Designing a minibinder against an Acinetobacter glycerophosphodiester phosphodiesterase

The target is a cytoplasmic glycerophosphodiester phosphodiesterase from Acinetobacter, possibly just one domain of the enzyme. The binding site combines exposed β-strands with neighboring helices and loops, offering backbone hydrogen bonds, nonpolar patches and charged side chains.

Target sequence: MTPTLSQSLKIMHDFEHIEVEVKAVETVEDAEKLTIELQKQLKDFKHTAVITSFDLKIHQALQQQKSDFKRGLLIEDDIQELAIEQALALGCCQIGWMNQLASDAILQATQAAGLNISVWTVNDIQRAQHLRELGIQGLITDFPKMMQNALGQVQ

Starting binder, 65 residues: MRRRRRATLRRLRILVDDENDPNAAAAILEVELEVDGVVAPLVIRASNPASRGSPGFRLFLSRFN

Folding the sequences together gives this model.
């Protein structure tokens, strides 16, 4: 079995931060099994990690297990401040907003609630620069070289 | 009886900042996690801090292409 998740994490040890997105599962029991094993495999990663998901079952399982891993709720539905209420109730520290939902107002409300922000998927340079100026933490893009060059220049 | 636990790397992409600077800026991995017949895909996005003047801001890869 090569590579394992542990071996894959060795590749990642050159990076200061990871976000681990867990895709949706069918049942609460599946969520419970997967999250227990995920925590075991992430235990030895030496840098910061955030476990993210759209699936509330993943967040509920990790919360019930009293996981020490930080978590991010991913949002693709236009539920406005209810997303913030959900994230806080689940004990999440971060919201990943779909770009189309990420108005300045909702991002500022997210920050006021003490939550970190990622925005996905951002492919427009001016939009990316605006989001950075608003103080978001993470930008997810299809054009990483373009964004790296554009965001690395102060203009 | 036997518990089957595995994580299989399916895809990997690494972004380097500059070919003359060996520090990787970001990476994305697709991993399949299996526990006792339950299988879920993971997408792991890795980042170093934005290297050019934005402390606390991180760039992540969306996908493998």
């Amino acid at each position: 079995m090569t590579p394992t998740l542990s071996q894959s994490l060795k590749i990642m040890h050159d990076f200061e931060h990871i976000e681990v997105e867990v895709k949706a599962v069918e049942t609460v029991e599946d969520a419970e099994k997967l999250t227990i094993e995920l925590q075991k495999q992430l235990k030895d990663f030496k840098h910061t990690a955030v476990i993210t998901s759209f699936d509330l079952k993943i967040h509920q399982a990790l919360q019930q297990q009293k996981s020490d891993f930080k978590r991010g709720l991913l949002i693709e539905d236009d539920i406005q401040e209810l997303a913030i209420e959900q994230a806080l109730a689940l004990g999440c520290c971060q919201i990943g907003w779909m770009n189309q939902l990420a108005s300045d107002a909702i991002l500022q409300a997210t920050q006021a609630a003490g939550l970190n922000i990622s925005v996905w998927t951002v492919n427009d340079i001016q939009r990316a620069q605006h989001l950075r100026e608003l103080g978001i933490q993470g930008l997810i893009t299809d054009f990483p070289k373009m964004m790296q060059n554009a965001l690395g220049q102060v203009q | 009886m036997r518990r089957r636990r595995r994580a299989t790397l399916r895809r990997l992409r690494i972004l380097v900042d500059d070919e003359n600077d060996p520090n990787a800026a970001a990476a994305i991995l697709e991993v399949e996690l299996e526990v006792d017949g339950v299988v879920a895909p993971l997408v792991i996005r890795a980042s170093n801090p934005a290297s050019r003047g934005s402390p606390g801001f991180r760039l992540f890869l969306s996908r493998f292409n």

All structures and outcomes here are computed, and none has been measured. Each variant is made from, and compared with, the best design so far, called the template.

In the starting model, the binder's third strand (residues 38 to 47) pairs with the target strand around Glu19 and Glu21, and its fourth (58 to 61) pairs with the target strand around Leu139 and Thr141.

With R5V/R6V/L15S, predicted binding holds, and the template stays. Valine at binder loop position 5 still touches target Glu37, giving up a salt bridge but also removing a positive charge near target Lys40, effects that may cancel. Position 6 has no steady contact either way, and Ser15 only grazes target Pro144 and Lys145, where leucine rested.

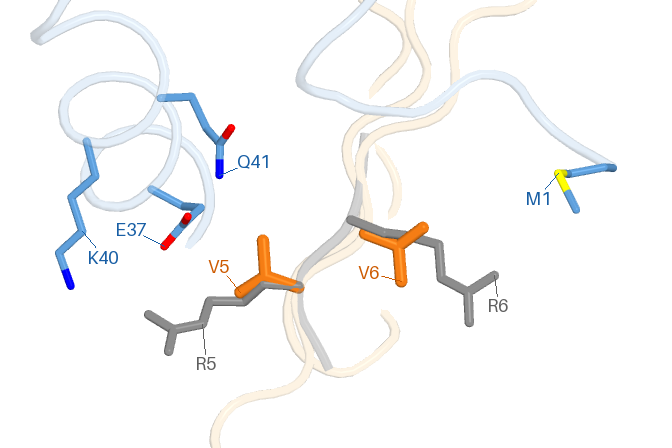
R5V and R6V near target Glu37 and Lys40, with old side chains gray, new ones orange and target residues blue. Here and below, any dashes link polar atoms that lie close in one sampled model; a bond that most other predictions lack is treated as absent in the text.

After I14N/L15T/A27F, modelled binding remains comparable. The polar replacements at 14 and 15, in the binder's first strand, lose touch with the target, while Phe27 in the second meets target Phe15 as alanine did. The larger ring brings no evident advantage in this combination, which is set aside.

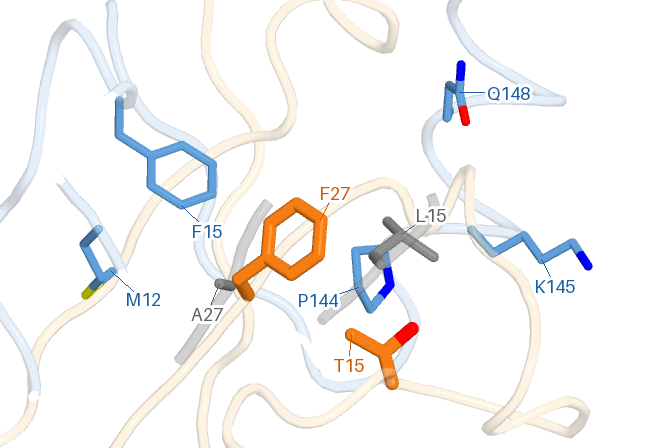
A27F and L15T with target Met12, Phe15, Pro144 and Lys145.

For R13K/A40Y/F60Y, the prediction is little change. Binder Tyr40 extends beyond alanine's contact with target Leu34 to reach Val25 and hydrogen-bond to Asp30. Tyr60 keeps the strand pairing but loses target His17 and Gly138, and position 13 remains out of contact. Gains may offset losses, and the template stands.

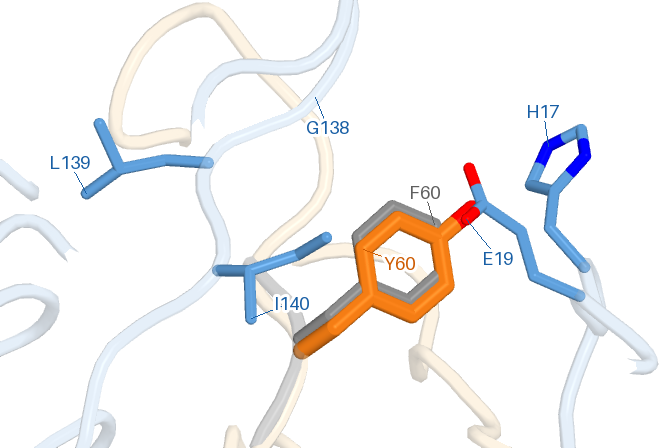
F60Y with target His17, Glu19, Gly138 and Ile140.

The computed verdict on G56T/L61Y is neutral, so neither is kept. Binder Thr56, in the loop before the fourth strand, skims target Ile136 and Gln137 as glycine did. Tyr61 takes over leucine's contact with target Pro144, suggesting that either an aliphatic or an aromatic group can cover this proline.

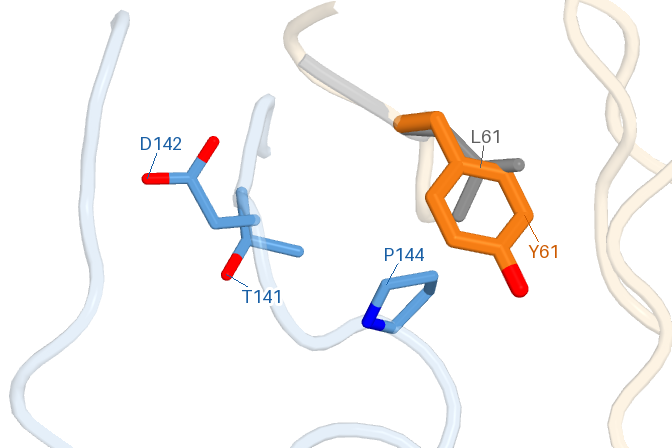
L61Y beside target Asp142 and Pro144.

Predicted binding also holds with L15F/V16L/N48D, leaving the template in place. The binder's new Phe15 adds target Gln148 to its contacts, while Leu16 makes none consistently. In the loop after the third strand, Asp48 still touches target Phe15 but lacks asparagine's hydrogen bonds to the backbone of Asp14 and Glu16. Those bonds appear dispensable.

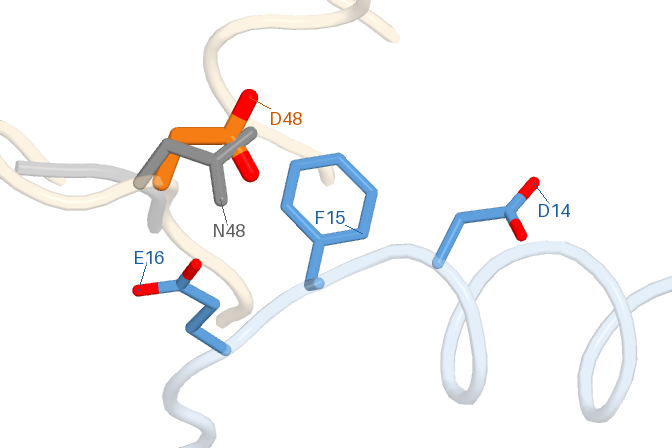
N48D with target Asp14, Phe15 and Glu16.

With P41T/N48R, predicted binding improves, and this variant becomes the template. Binder Thr41 retains proline's backbone hydrogen bond and contact with target Lys23, and Arg48 lies against target Phe15 without asparagine's hydrogen bonds. These contacts do not explain the gain. Threonine suits a strand better than proline, and arginine may suit the nearby acidic residues, but neither substitution is tested alone.

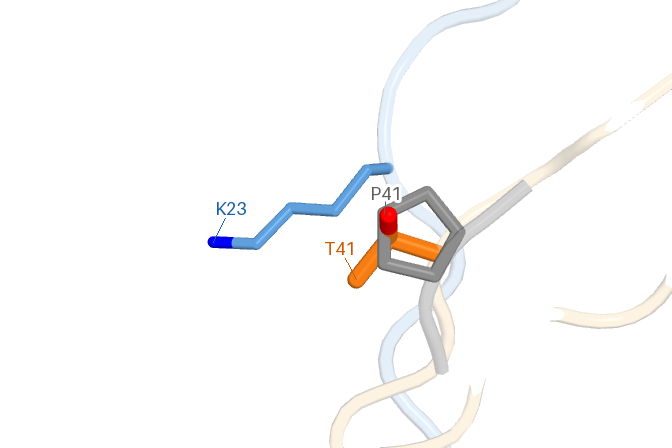
P41T beside target Lys23.

After L42R/F60L, modelled binding deteriorates, and the pair is discarded. Binder Arg42 leaves target Val22 for Leu38 and a hydrogen bond to Gln41. Leu60 preserves the strand pairing but loses target His17 and Gly138. Because Tyr60 lost the same contacts without an overall penalty, a charge in the nonpolar surroundings of 42 is a plausible cause, though losing the aromatic ring at 60 could also matter.

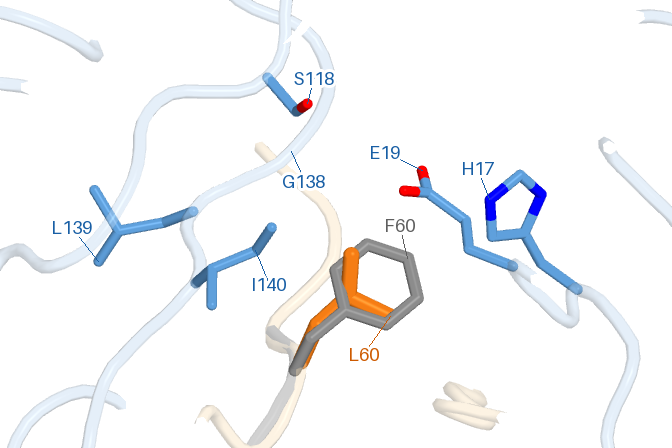
F60L with target His17, Glu19, Gly138 and Ile140.

For L9V/A24P, the model predicts much the same binding. Val9, in the binder's first strand, keeps leucine's contacts with target Thr2, Thr4 and Leu5 and adds Pro3, so a shorter side chain can serve here. Pro24, in a binder loop, brushes target Phe15 just as alanine did. The template is unchanged.

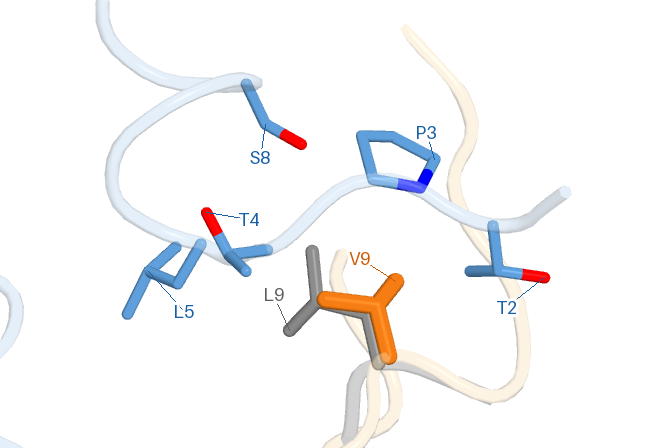
L9V with target Thr2, Pro3, Thr4 and Leu5.

The computed verdict on V35L/V38T is neutral. Binder Leu35, in the second strand, keeps target Lys33 but loses Glu37. Thr38, similar in shape to valine, adds a hydrogen bond to target Asp30. Such a bond may gain little if it merely replaces one to water, and the pair is not adopted.

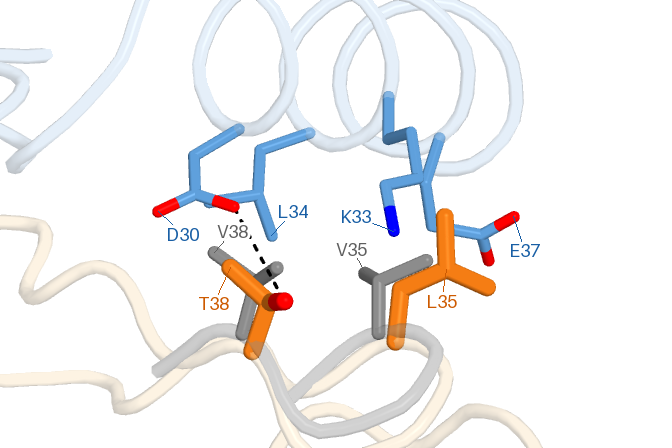
V35L and V38T along target Asp30, Lys33, Leu34 and Glu37.

With L9I/N20D, predicted binding holds and the template stays. Binder Ile9 reproduces leucine's contacts with the target's N-terminal residues, as might be expected of an isomer. Loop position 20 has no steady partner with either side chain.

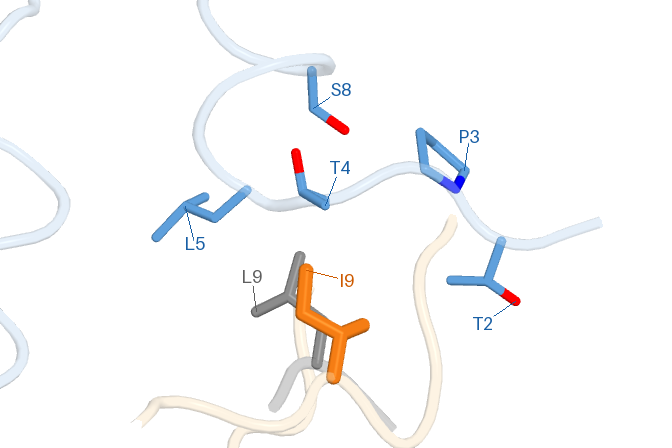
L9I with target Thr2, Thr4 and Leu5.

After R48F/G56I, modelled binding weakens, and both are dropped. Binder Phe48 abandons target Phe15 for Pro144 and Gln148, so the two aromatic rings do not pair up. Ile56 makes only glancing contact with target Gln137. The loss could reflect the departure of arginine or a bulky residue constraining the glycine loop.

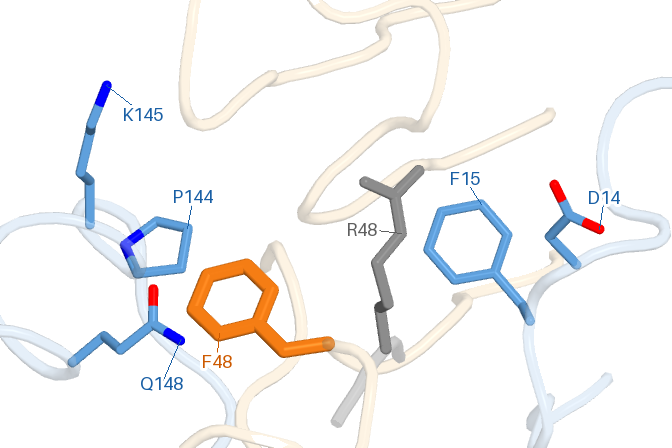
R48F with target Phe15, Pro144 and Gln148.

For L9V/A24P/G53A, the prediction is little change, and none is retained. Binder Val9 again lies along the target's N-terminus, this time without Leu5, and Pro24 remains marginal. Ala53 loses glycine's faint contact with target Gly152. Since L9V/A24P was also neutral, this loop appears to tolerate alanine in the present template.

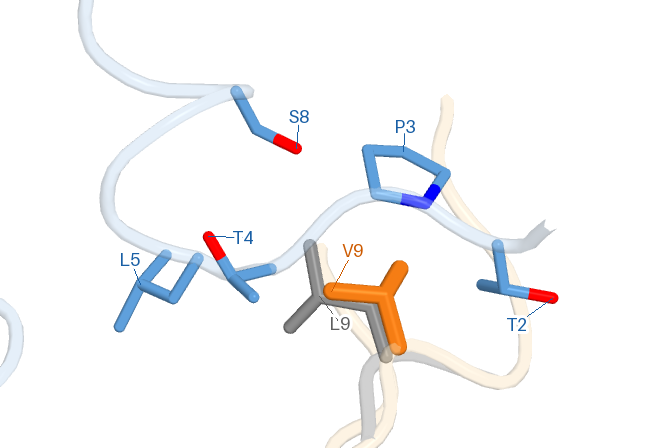
L9V with target Thr2, Pro3, Thr4 and Leu5.

The computed verdict on L9A/P49L/R63Q is neutral, and the template stands. Binder Ala9 trades side-chain packing for a backbone hydrogen bond with target Pro3. Leu49, which has the amide hydrogen that proline lacks, gains a backbone hydrogen bond to target Glu16. Gln63 replaces the salt bridge to target Asp142 with a hydrogen bond, so polar contact survives without the charge.

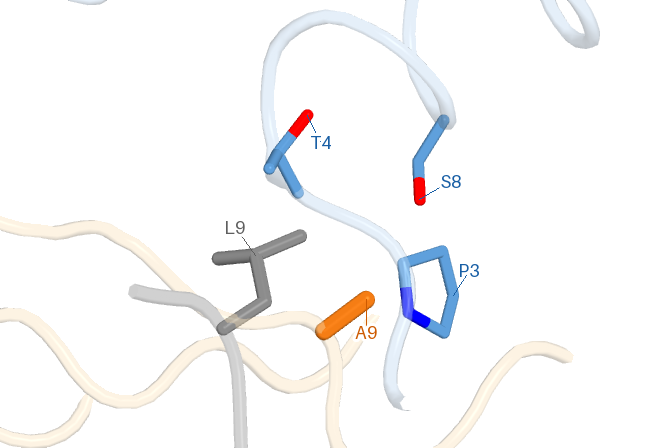
L9A near target Pro3, Thr4 and Ser8, with the old binder superimposed on the new pose.

With L9V/A25L, predicted binding improves, giving a new template. Binder Val9 touches target Pro3 and Thr4, while Leu25 reaches from its loop to rest against target Gln148, which alanine only skimmed. The backbone of binder Arg52 and Gly53 also hydrogen-bonds to Gln148 in this model. L9V appeared in neutral variants earlier, making Leu25 the likelier contributor, although it is not tested alone.

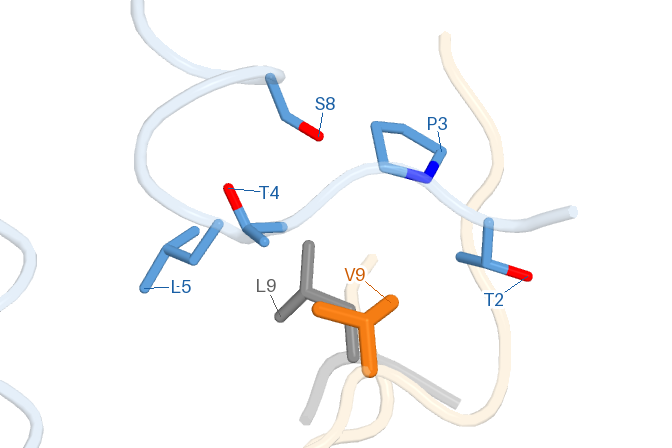
L9V with target Pro3, Thr4 and Leu5.

After L33F/G53A, modelled binding deteriorates, so the template is kept. Phe33, in the binder's second strand, spreads across target Leu5, Leu34, Glu37, Leu38 and Gln41, where leucine hardly touched Leu34. However, binder residues 52 and 53 lose their hydrogen bonds to target Gln148. Alanine may cost more now that this loop is engaged, or the ring may crowd the helix; broader contact need not mean a better fit.

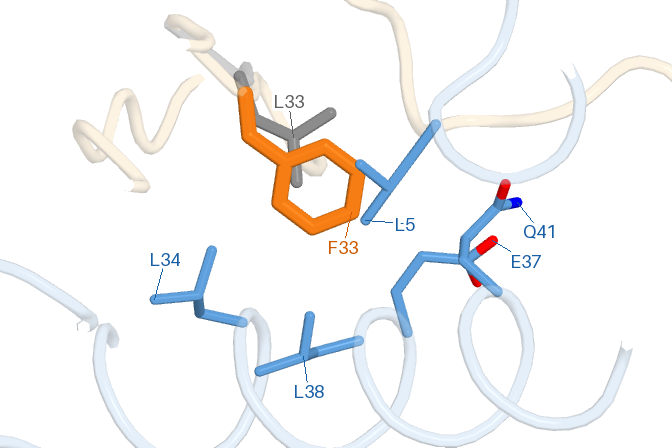
L33F against target Leu5, Leu34, Glu37, Leu38 and Gln41.

For R6E/G56W/L59I, the model predicts weaker binding, and all are discarded. Binder Glu6 and Trp56 make only marginal contacts. Ile59 keeps target Pro144, Met147 and Gln148 but loses Leu139, perhaps because branching near the backbone fits this hollow less well. The loop's hydrogen bonds to Gln148 vanish again, so disturbance by tryptophan is another possible cause.

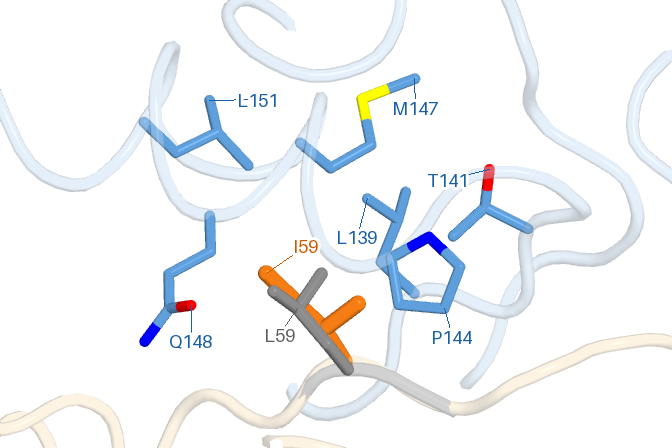
L59I among target Leu139, Pro144, Met147 and Gln148.

The computed verdict on L12V/S47T/R48L is unfavorable, and the template stays. Binder Val12 loses a faint contact with target Ser8. Thr47 keeps the backbone pairing with target His17 but loses that with Glu16, fraying the strand's end. Leu48 still touches target Phe15, which suggests that this contact alone is not enough, though the substitutions cannot be separated.

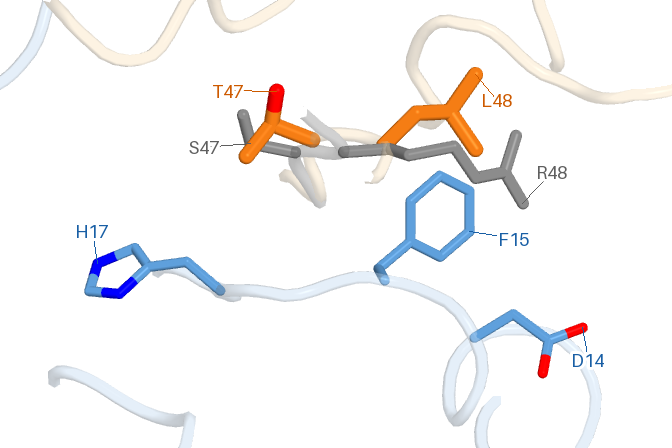
S47T and R48L with target Asp14, Phe15 and His17.

With I14L/V16I/A40V, predicted binding improves, and the variant becomes the template. Binder Leu14 keeps target Ile11 and adds Pro3, Ile16 just reaches Ile11, and Val40 adds target Val25 to its contact with Leu34. Each change is conservative, and together they plausibly fill small nonpolar gaps. Tyr40 also reached Val25 in a neutral variant, so that contact does not by itself account for the gain.

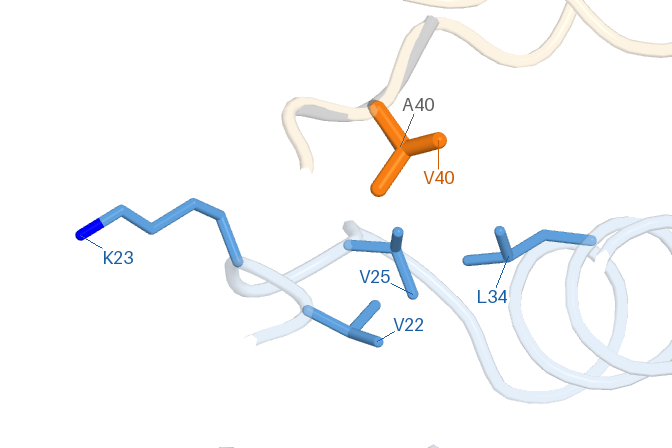
A40V with target Val25 and Leu34.

After L12G/G53S, modelled binding falls sharply, and the pair is rejected. Binder Gly12 gives up leucine's contact with target Leu5 and may loosen the first strand, since glycine is a poor strand former. Ser53 loses the backbone hydrogen bond to target Gln148. Several nonpolar contacts elsewhere disappear too, suggesting a wider shift to which either substitution could contribute.

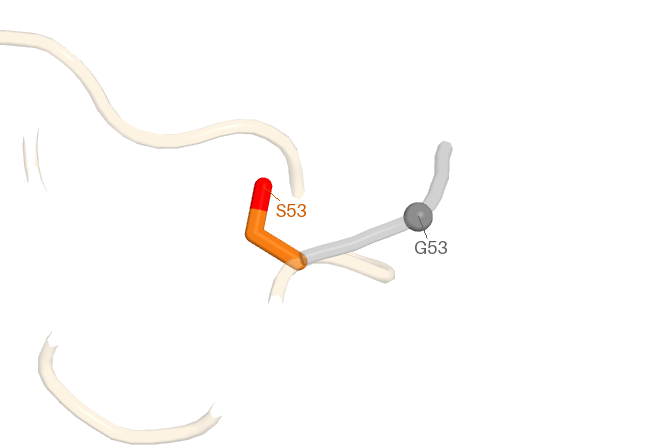
G53S, with the old binder superimposed on the new pose and no target residue close enough to draw.

The best design overall is therefore the I14L/V16I/A40V variant, which also carries P41T/N48R and L9V/A25L. It is predicted to bind far better than the starting design, with a confidently modelled interface.

Final binder: MRRRRRATVRRLRLLIDDENDPNALAAILEVELEVDGVVVTLVIRASRPASRGSPGFRLFLSRFN

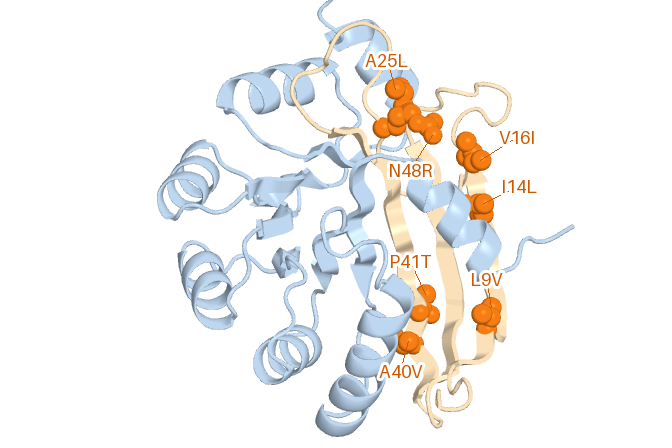
The final complex, with the target pale blue, the binder pale orange and side chains that differ from the start as orange spheres.

The predictions favor a binder that pairs with both target strands: binder residues 41 to 47 along target Glu16 to Lys23, and 58 to 62 along Gln137 to Thr141. Nonpolar side chains flank these backbone bonds. Binder Leu42 and Ile44 cover target Val22, Leu38, Ile18 and Val20, while Phe57 and Leu59 meet Leu139 and the adjoining helices, with an aromatic residue at 60. Binder Arg45 and Asp18 form salt bridges with target Glu21 and Lys145, though Phe57, Ile44 and these charged residues are never varied.

Around this core, the models prefer moderate aliphatic side chains: at binder 9, 12 and 14 for the target's N-terminal segment, at 25 for Gln148, and at 40 for Val25 and Leu34. Thr41, Ser47, Arg48 and Gly53 are best retained, the last for a loop that hydrogen-bonds to target Gln148.

The predictions disfavor variants with a charge at binder 42, a nonpolar replacement for Arg48, a bulky hydrophobe at 56, phenylalanine at 33, isoleucine at 59, a smaller residue at 12, or a side chain at 53 once that loop is engaged. Each warning comes from substitutions made in combination, so it identifies a risk rather than a proven cause.